Interviewer: The target is cell division protein SepF from Euryarchaeota.
Target sequence: MPKWFSKSSEDAGSKLDEYKEIDLSEYEMENDVRMYVKFGKISEINEIPTVKREIFEGNIVIIDISLLKNDEIVMKRLLRELKMIVEDINGDIAGVGENYIVVTPKSIKIDRNKLFGGRI
Starting antibody Fv, heavy chain then light chain, each numbered sequentially from its first residue: VH: QVQLVQSGAEVKKPGASVKVSCKVSGYSFALQNMHWVRQAPGKGLEWMGGFDRLKGKEIYAQKFQGRVTMTEDTSTDTAYMELSSLRSEDTAVYYCATSNALLIYGIYLDPWGQGTLVTVSS VL: QSVVTQPPSVSAAPGQKVTISCSGSSSNIGKNDVSWYQQLPGTAPKLLIYDDDKRPSGIPDRFSGSKSGTSATLGITGLQTGDEADYYCGTGESSGNWGVFGGGTKLTVL

The two are predicted to dock like this:
Amino acid sequence: MPKWFSKSSEDAGSKLDEYKEIDLSEYEMENDVRMYVKFGKISEINEIPTVKREIFEGNIVIIDISLLKNDEIVMKRLLRELKMIVEDINGDIAGVGENYIVVTPKSIKIDRNKLFGGRI
Amino acid sequence: QVQLVQSGAEVKKPGASVKVSCKVSGYSFALQNMHWVRQAPGKGLEWMGGFDRLKGKEIYAQKFQGRVTMTEDTSTDTAYMELSSLRSEDTAVYYCATSNALLIYGIYLDPWGQGTLVTVSS
Amino acid sequence: QSVVTQPPSVSAAPGQKVTISCSGSSSNIGKNDVSWYQQLPGTAPKLLIYDDDKRPSGIPDRFSGSKSGTSATLGITGLQTGDEADYYCGTGESSGNWGVFGGGTKLTVL
């Protein structure tokens, strides 16, 4: 069975069937993945656009800020930029523990209530 | 060292509004969530609300919903609490206090401002 | 509306030990960390204990905290006349965010 034919079993009348063969093989490898959780240790403000890109692509980003958190000027800029990202996409943002900021895309919220009473 | 310096005492008539300021020195608001706590004479501490720095949103205690507005000016590192429709029961010392904006768990208030006495009398 | 309860007063002699309880529920103390505040007469509250049992820099080790289930305890040993103050526990709550305080406990040092 040709590769392009297997994807068109759900849409016999589709005029787009013939040119999706290669795209479908890559898409099929990832079709059960709705999003990623991405981790990064930020060292410079110029890495913020990477965070923005990931959030706009629908991924959750966990940022280790330990290298920056004692620099007030840099942290003020970082938090302003992250807030703008969250407002633009209607996502969420929260600090967890001493060194992590979690940023979420549209429709994903960070629950402020702990599951259990222990320290985080 | 972080310090919180509040505006001076106020005397208001019932029905008026009051706006208390709280200036942060030694640290920027970028690292702080501001909280407002009041204490009526001879009474305990009562949390009024706070500001979630990371979300840029206010959270008000249910008792004060509709009467309180908490704002900030990040260019001057100053927070404001405005309470409207004042009654004699609103006579209290109003404190600002901060928590670490990077912690949504394990929240505690340190440091505190010196307090602002607001007296509501006819 | 979370309720967190403290005894209204406790007293002890200089050099003795006192404990102050803070009783709540699964929606406040049970799921949130407890902090303790000292308020000397005419002053703003000051943090004594955070994170259930941690002391900030400058607080002597005769102040201690603990938490079990939905209750927390502040312990003060080697009482001094300067410890005479009001003491508040504070915690969060599941339905709101921050700043649920106990009613306060007046410590008298005889």
All structures and effects discussed here are computed by a structure prediction model, not measured, and real binding may differ. Which better describes the heavy-chain Y105D + light-chain E93L variant: a stronger binder than the baseline, or a weaker one?

Designer: A weaker one, by prediction, so the baseline stays as it is. Heavy-chain Tyr105, in CDR-H3, uses its side chain to hydrogen-bond the backbone of target Asp111 and rests against target Arg112, Lys114 and Ile120. Light-chain Glu93, in CDR-L3, only grazes target Asn113. The variant has no reliable modelled placement, so its new contacts can't be read. Aspartate is probably too small to replace the aromatic ring's packing, but the two mutations aren't separated.

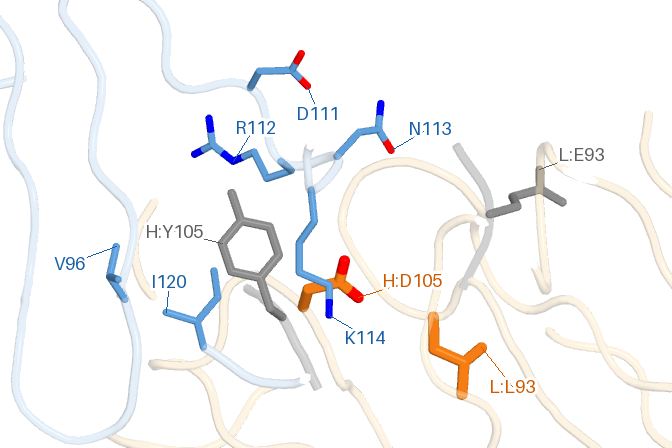
Heavy-chain Y105D with light-chain E93L, old side chains in gray and new ones in orange, near target residues Arg112, Lys114 and Ile120 in blue. Dashes in these pictures mark polar contacts in a single prediction; the discussion ignores those that don't recur across predictions.

Interviewer: Is the light-chain D52N variant worth synthesizing if my goal is tighter predicted binding?

Designer: Yes, likely worth it; it is predicted to bind better and becomes the baseline. The contacts don't really explain why. Residue 52, in CDR-L2, has no lasting contact with the target as either aspartate or asparagine. The modelled changes are elsewhere: heavy-chain Ile104 now packs against target Arg112, and the light-chain Lys67 side chain hydrogen-bonds the backbone of target Gly117.

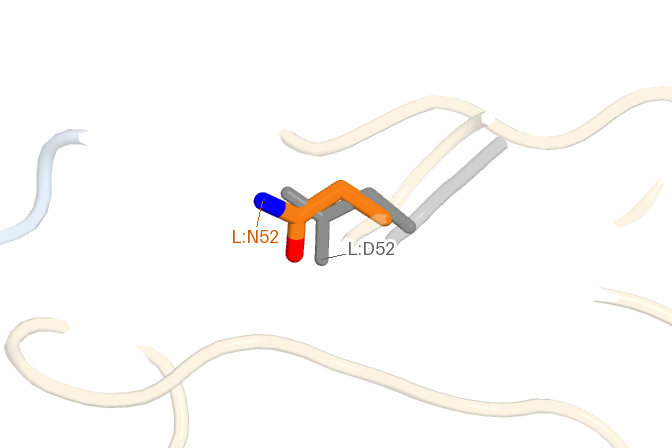
Light-chain D52N, with no target residue close enough to be drawn.

Interviewer: Is this binder improved by heavy-chain R53G + Y105V?

Designer: It appears not; predicted binding worsens by a large margin, and the baseline is kept. Arg53, in CDR-H2, makes only slight contact with target Leu79. Tyr105 still has its hydrogen bond to the Asp111 backbone and its packing on target Arg112, Lys114 and Ile120. The model gives no trustworthy position for the replacements. Valine is smaller and not aromatic, which may leave that patch poorly covered, though losing Arg53 could also contribute.

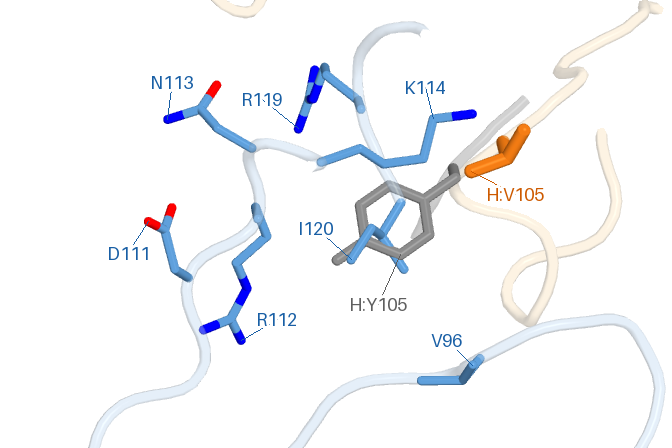
Heavy-chain Y105V, shown near target residues Arg112, Lys114 and Ile120.

Interviewer: For my report I need a short answer: what is the expected effect of heavy-chain K55R + Y105F on binding?

Designer: Expected to enhance it, and both mutations join the baseline. In CDR-H2, Lys55 forms a salt bridge with target Asp92 despite sitting near the like-charged target Arg112. Arg55 keeps that bridge, packs against Arg112 and adds a side-chain hydrogen bond to the backbone of target Ile110. Phe105 gives up tyrosine's hydrogen bond to Asp111 but keeps the packing on target Arg112, Lys114 and Ile120. The aromatic ring may therefore matter more than the hydroxyl, although the pair can't be credited separately.

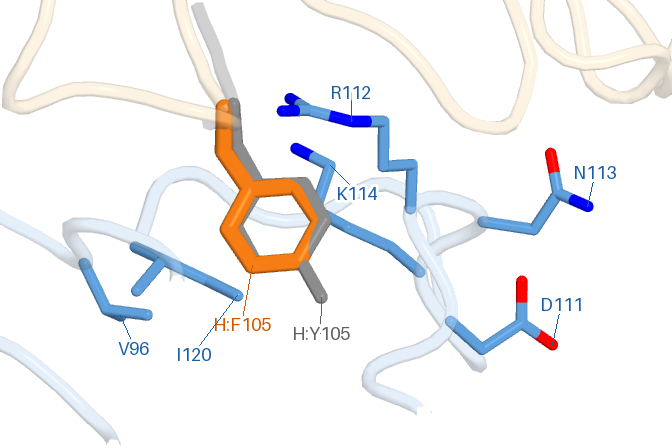
Heavy-chain Y105F, shown against target residues Asp111, Arg112, Lys114 and Ile120.

Interviewer: What's heavy-chain L54K + L103Y likely to do to binding?

Designer: Likely diminish it, and greatly, so neither mutation is kept. Leu54, in CDR-H2, packs against target Leu79, Ile93 and Ala94, a greasy patch. Leu103, in CDR-H3, sits on target Gly97. The variant's pose is too uncertain to show what replaces those contacts. A charged lysine is probably a poor match for the greasy patch, but the tyrosine changed at the same time, so the blame can't be assigned.

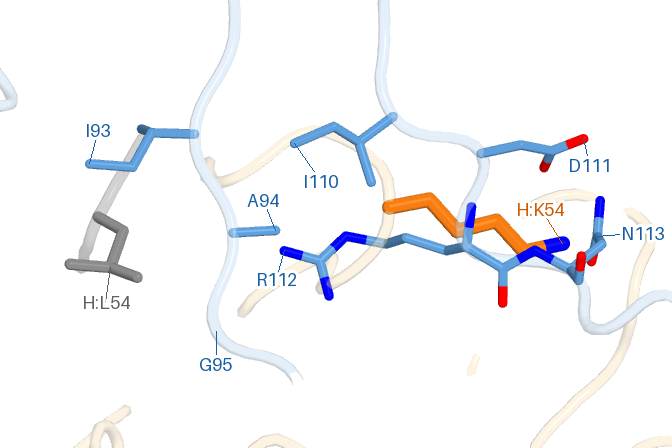
Heavy-chain L54K, laid onto the earlier design's pose, near target residues Ile93 and Ala94.

Interviewer: Which better describes the heavy-chain R55K + L103P variant: a stronger binder than the baseline, or a weaker one?

Designer: A much weaker one, according to the model, and the baseline is unchanged. Arg55 has its salt bridge with target Asp92, its hydrogen bond to the Ile110 backbone and its packing on Arg112; Leu103 has its contact with Gly97. No dependable pose shows what survives. Lysine keeps the positive charge and was present in the starting design, so charge alone doesn't explain the drop. The contacts leave open which mutation matters more.

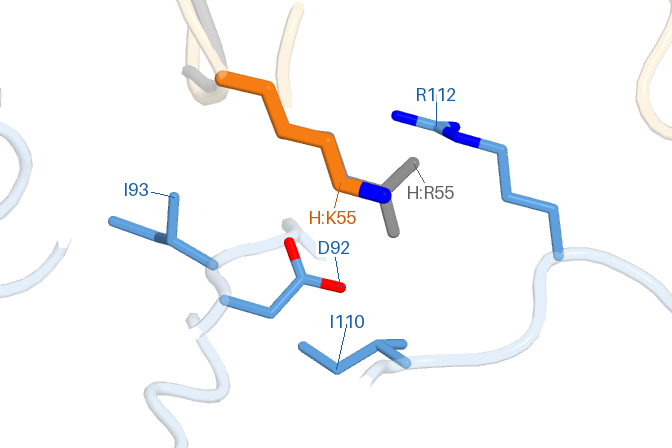
Heavy-chain R55K, laid onto the earlier design's pose, near target residues Asp92, Ile110 and Arg112.

Interviewer: Is the heavy-chain I104L variant worth synthesizing if my goal is tighter predicted binding?

Designer: Yes, likely; the prediction favors it, and it becomes the baseline. Locally, that is surprising. Ile104, in CDR-H3, packs on target Ala94, Gly95, Val96 and Arg112 and shares a backbone-to-backbone hydrogen bond with Gly95. Of these, Leu104 retains only the Arg112 packing. In CDR-H1, however, the backbones of heavy-chain Phe29 and Ala30 now hydrogen-bond target Glu72, and Ala30 also packs on Met75, while Ser28 loses its packing on Glu72. Those CDR-H1 gains may offset the local losses, but the contacts don't settle it.

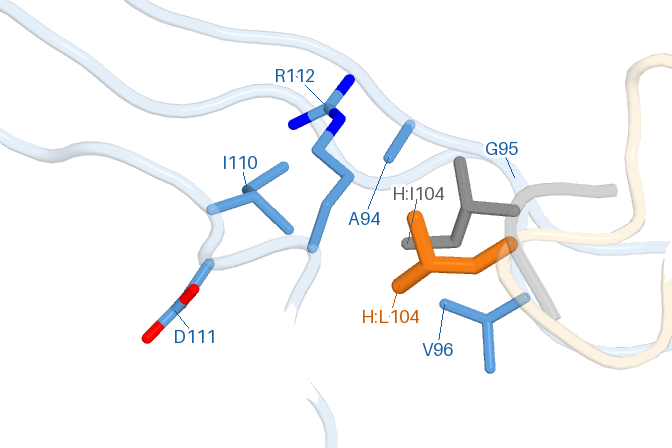
Heavy-chain I104L, shown near target residues Ala94, Gly95, Val96 and Arg112.

Interviewer: Is this binder improved by heavy-chain L103R + light-chain S94N?

Designer: It appears so; the predicted binding is better, and both mutations are carried forward. Position 103 makes only light contact either way: leucine with target Gly97, arginine with Gly95 and Gly97. In CDR-L3, Ser94 just brushes target Asn113, whereas Asn94 packs against it, plausibly because its side chain is larger. Elsewhere, Leu104 regains packing on Ala94 and Val96, and the light-chain Lys31 backbone hydrogen-bonds target Lys114. The two mutations' shares remain unknown.

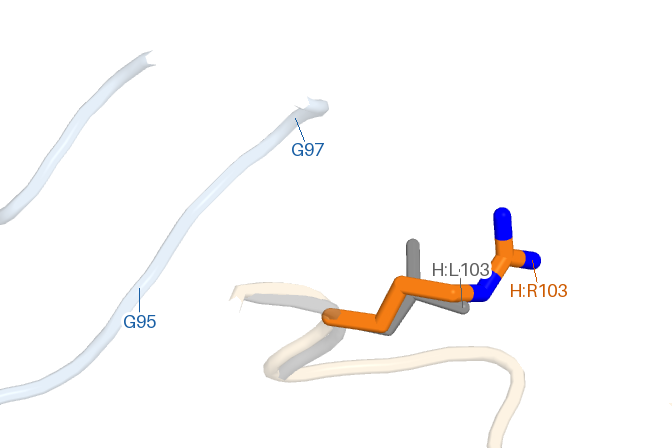
Heavy-chain L103R, shown beside target residues Gly95 and Gly97.

Interviewer: For the report again, briefly: what is the expected effect of light-chain G99A on binding?

Designer: Expected to have essentially no effect, so the baseline stays. Residue 99 is in CDR-L3 but has no lasting contact with the target, as glycine or as alanine. A small change away from the interface would plausibly matter little.

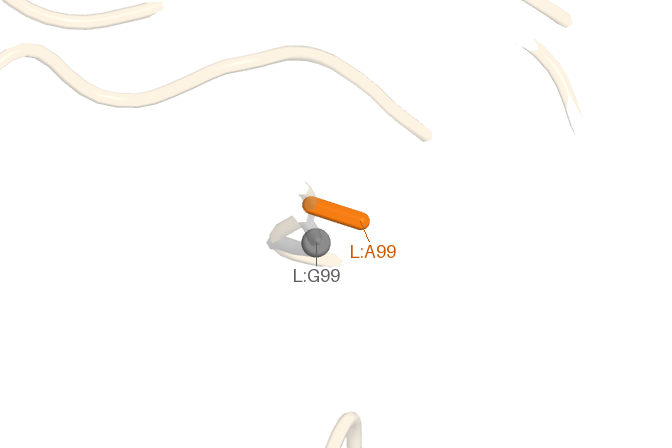
Light-chain G99A, with no target residue close enough to be drawn.

Interviewer: What's heavy-chain F105V likely to do to binding?

Designer: Likely diminish it severely; the baseline keeps Phe105. Here the mutation stands alone. Val105 still packs on target Lys114 and Ile120 but loses Arg112. Leu104 also loses its packing on Ala94, and light-chain Asn94 loses its packing on Asn113. The smaller, non-aromatic side chain probably fills this site too poorly.

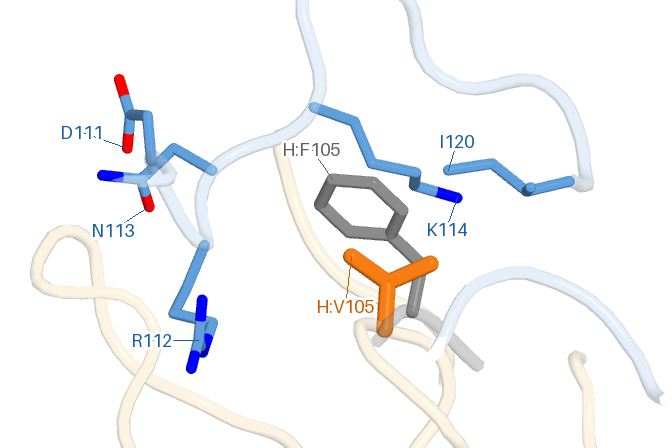
Heavy-chain F105V, shown near target residues Arg112, Lys114 and Ile120.

Interviewer: Which better describes the heavy-chain L102N + light-chain K31I variant: a stronger binder than the baseline, or a weaker one?

Designer: A far weaker one, by prediction, and neither mutation is adopted. Leu102, in CDR-H3, packs on target Ile65, Lys69, Glu98 and Ile101 and shares a backbone-to-backbone hydrogen bond with Val96. Lys31, in CDR-L1, hydrogen-bonds target Lys114 through its backbone. The modelled variant is too uncertain to trace either site. Polar asparagine probably suits the greasy surface of Ile65 and Ile101 less well, but K31I may also play a part.

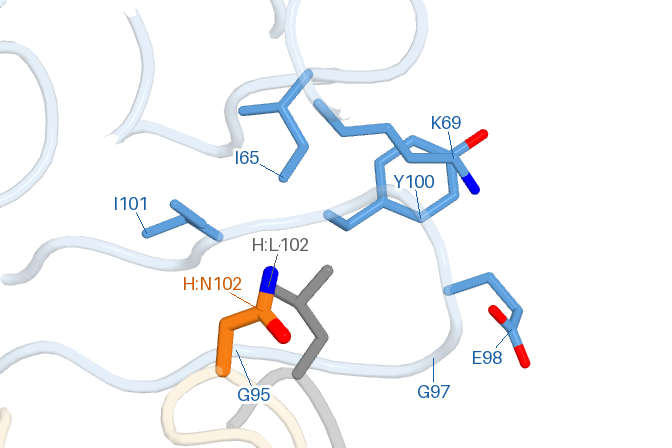
Heavy-chain L102N, shown near target residues Ile65, Lys69, Glu98 and Ile101.

Interviewer: Is the heavy-chain L102V variant worth synthesizing if my goal is tighter predicted binding?

Designer: No, it probably binds much worse, and Leu102 stays in the baseline. Val102 keeps the backbone hydrogen bond with target Val96, but its packing shifts to Gly95, Glu98 and Asn99, away from Ile65, Lys69 and Ile101. Leu104 also loses Val96. Valine is greasy too, so the likely problem is its smaller size.

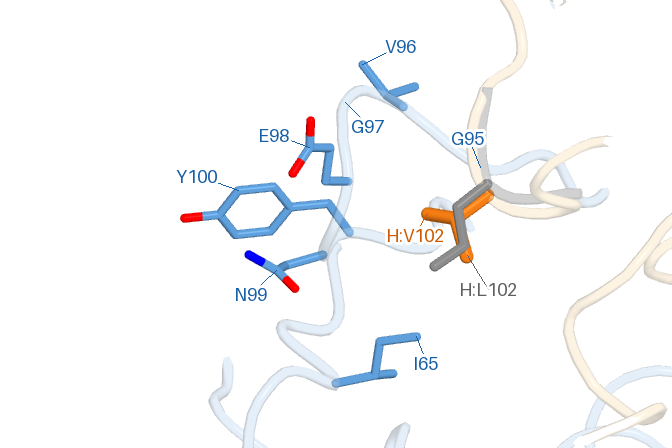
Heavy-chain L102V, shown near target residues Ile65, Gly95, Glu98 and Asn99.

Interviewer: Is this binder improved by heavy-chain A30R?

Designer: It appears not; binding is predicted to worsen greatly, and Ala30 remains. That happens despite apparent gains: Arg30 forms a salt bridge with target Glu72, hydrogen-bonds the Lys69 backbone and packs on Glu72, Met75 and Leu79. But the backbone hydrogen bonds from Ala30 and Phe29 to Glu72 disappear, as do Thr74's to Lys76 and Leu54's packing on Leu79. The bulky arginine may disturb its surroundings more than its new contacts repay.

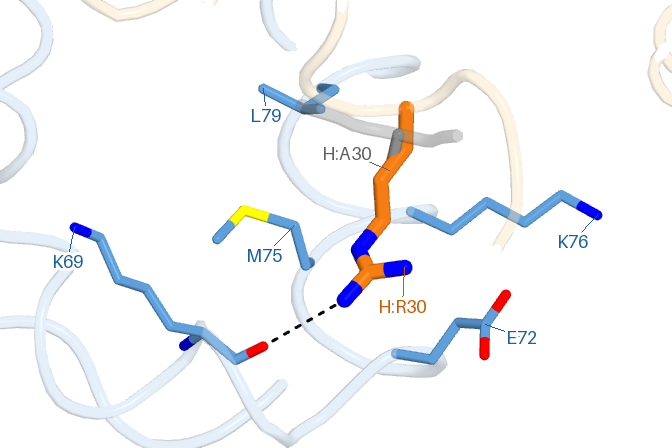
Heavy-chain A30R, shown near target residues Lys69, Glu72, Met75 and Leu79.

Interviewer: In short, what is the expected effect of heavy-chain L31W on binding?

Designer: Expected to diminish it strongly, so the baseline holds. Leu31, in CDR-H1, packs on target Met75. Trp31 keeps that and adds Leu79, yet Phe29 and Ala30 lose their backbone hydrogen bonds to Glu72, and Ala30 loses Met75. Tryptophan is probably too large here.

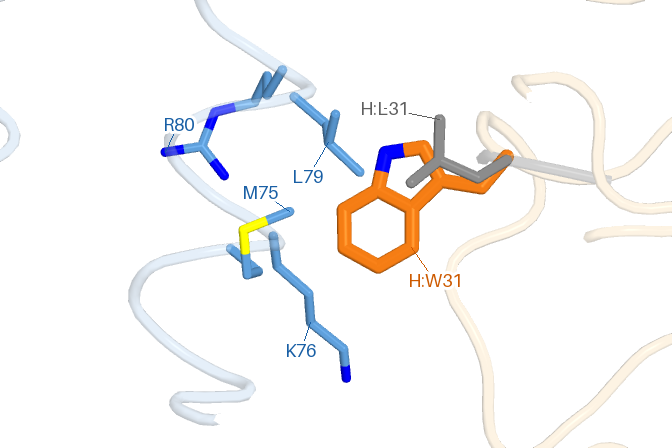
Heavy-chain L31W, with the old binder laid onto the new pose, near target residues Met75 and Leu79.

Interviewer: And what's heavy-chain L31I likely to do to binding?

Designer: Likely diminish it, though less drastically than tryptophan; Leu31 is retained. Ile31 still packs on target Met75, and heavy-chain Arg103 gains packing on Glu98. The same neighboring contacts with Glu72 and Met75 vanish, however. Isoleucine is about leucine's size and just as greasy, so its different shape may be what matters.

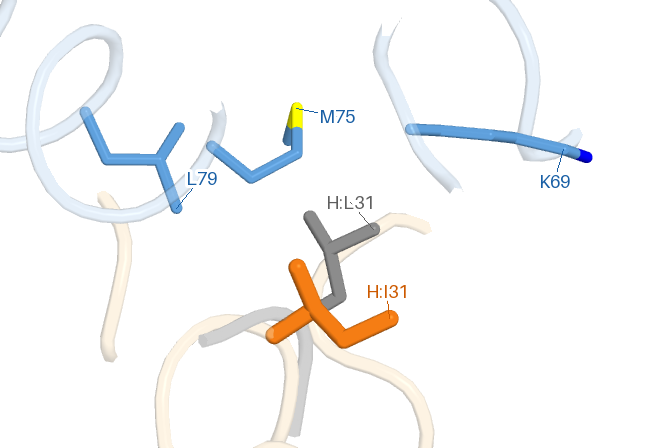
Heavy-chain L31I, shown near target residues Met75 and Leu79.

Interviewer: Which design stands as the overall best?

Designer: The one carrying heavy-chain K55R + L103R + I104L + Y105F and light-chain D52N + S94N. It is predicted to bind far better than the starting design.
Final design, heavy chain then light chain: VH: QVQLVQSGAEVKKPGASVKVSCKVSGYSFALQNMHWVRQAPGKGLEWMGGFDRLRGKEIYAQKFQGRVTMTEDTSTDTAYMELSSLRSEDTAVYYCATSNALRLFGIYLDPWGQGTLVTVSS VL: QSVVTQPPSVSAAPGQKVTISCSGSSSNIGKNDVSWYQQLPGTAPKLLIYDNDKRPSGIPDRFSGSKSGTSATLGITGLQTGDEADYYCGTGENSGNWGVFGGGTKLTVL

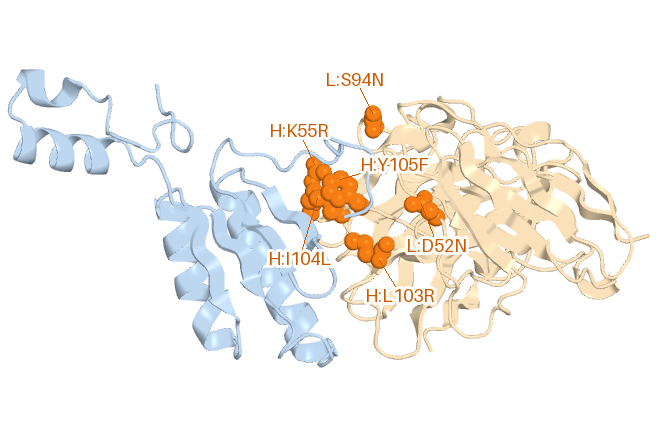
The whole final complex, with the target in pale blue, the binder in pale orange and the side chains that differ from the start as orange spheres.

Interviewer: So what does this target want from a binder?

Designer: The predictions favor a heavy chain that carries most of the interface. At 105, use an aromatic side chain over target Arg112, Lys114 and Ile120: phenylalanine and tyrosine both appear in favored designs, while valine alone is predicted to be very costly. At 102, keep leucine for Ile65 and Ile101; even valine is expected to fall well short. At 104, leucine is preferred to isoleucine.

In CDR-H1, keep alanine at 30 and leucine at 31, because larger or reshaped side chains there coincide with lost backbone hydrogen bonds to Glu72. In CDR-H2, a greasy Leu54 suits Leu79, Ile93 and Ala94, and a positive residue at 55 suits Asp92. Those two lessons, and the arginine at 103, are less certain because the mutations came in pairs.

Acidic residues face the target's basic ones: heavy-chain Asp52 meets Arg112, light-chain Asp33 meets Lys114, and light-chain Asp51 and Asp53 meet Arg119. None of these was varied, but the charge pairing is a sensible reason to keep them. Light-chain Asn94 offers packing on Asn113, while light-chain 99 seems indifferent to a small change.

Above all, the predictions favor not shrinking the side chains at 102 and 105 and not crowding 30 and 31. Nor should a mutation be judged by its own new contacts alone: A30R gains several and is still predicted to bind far worse.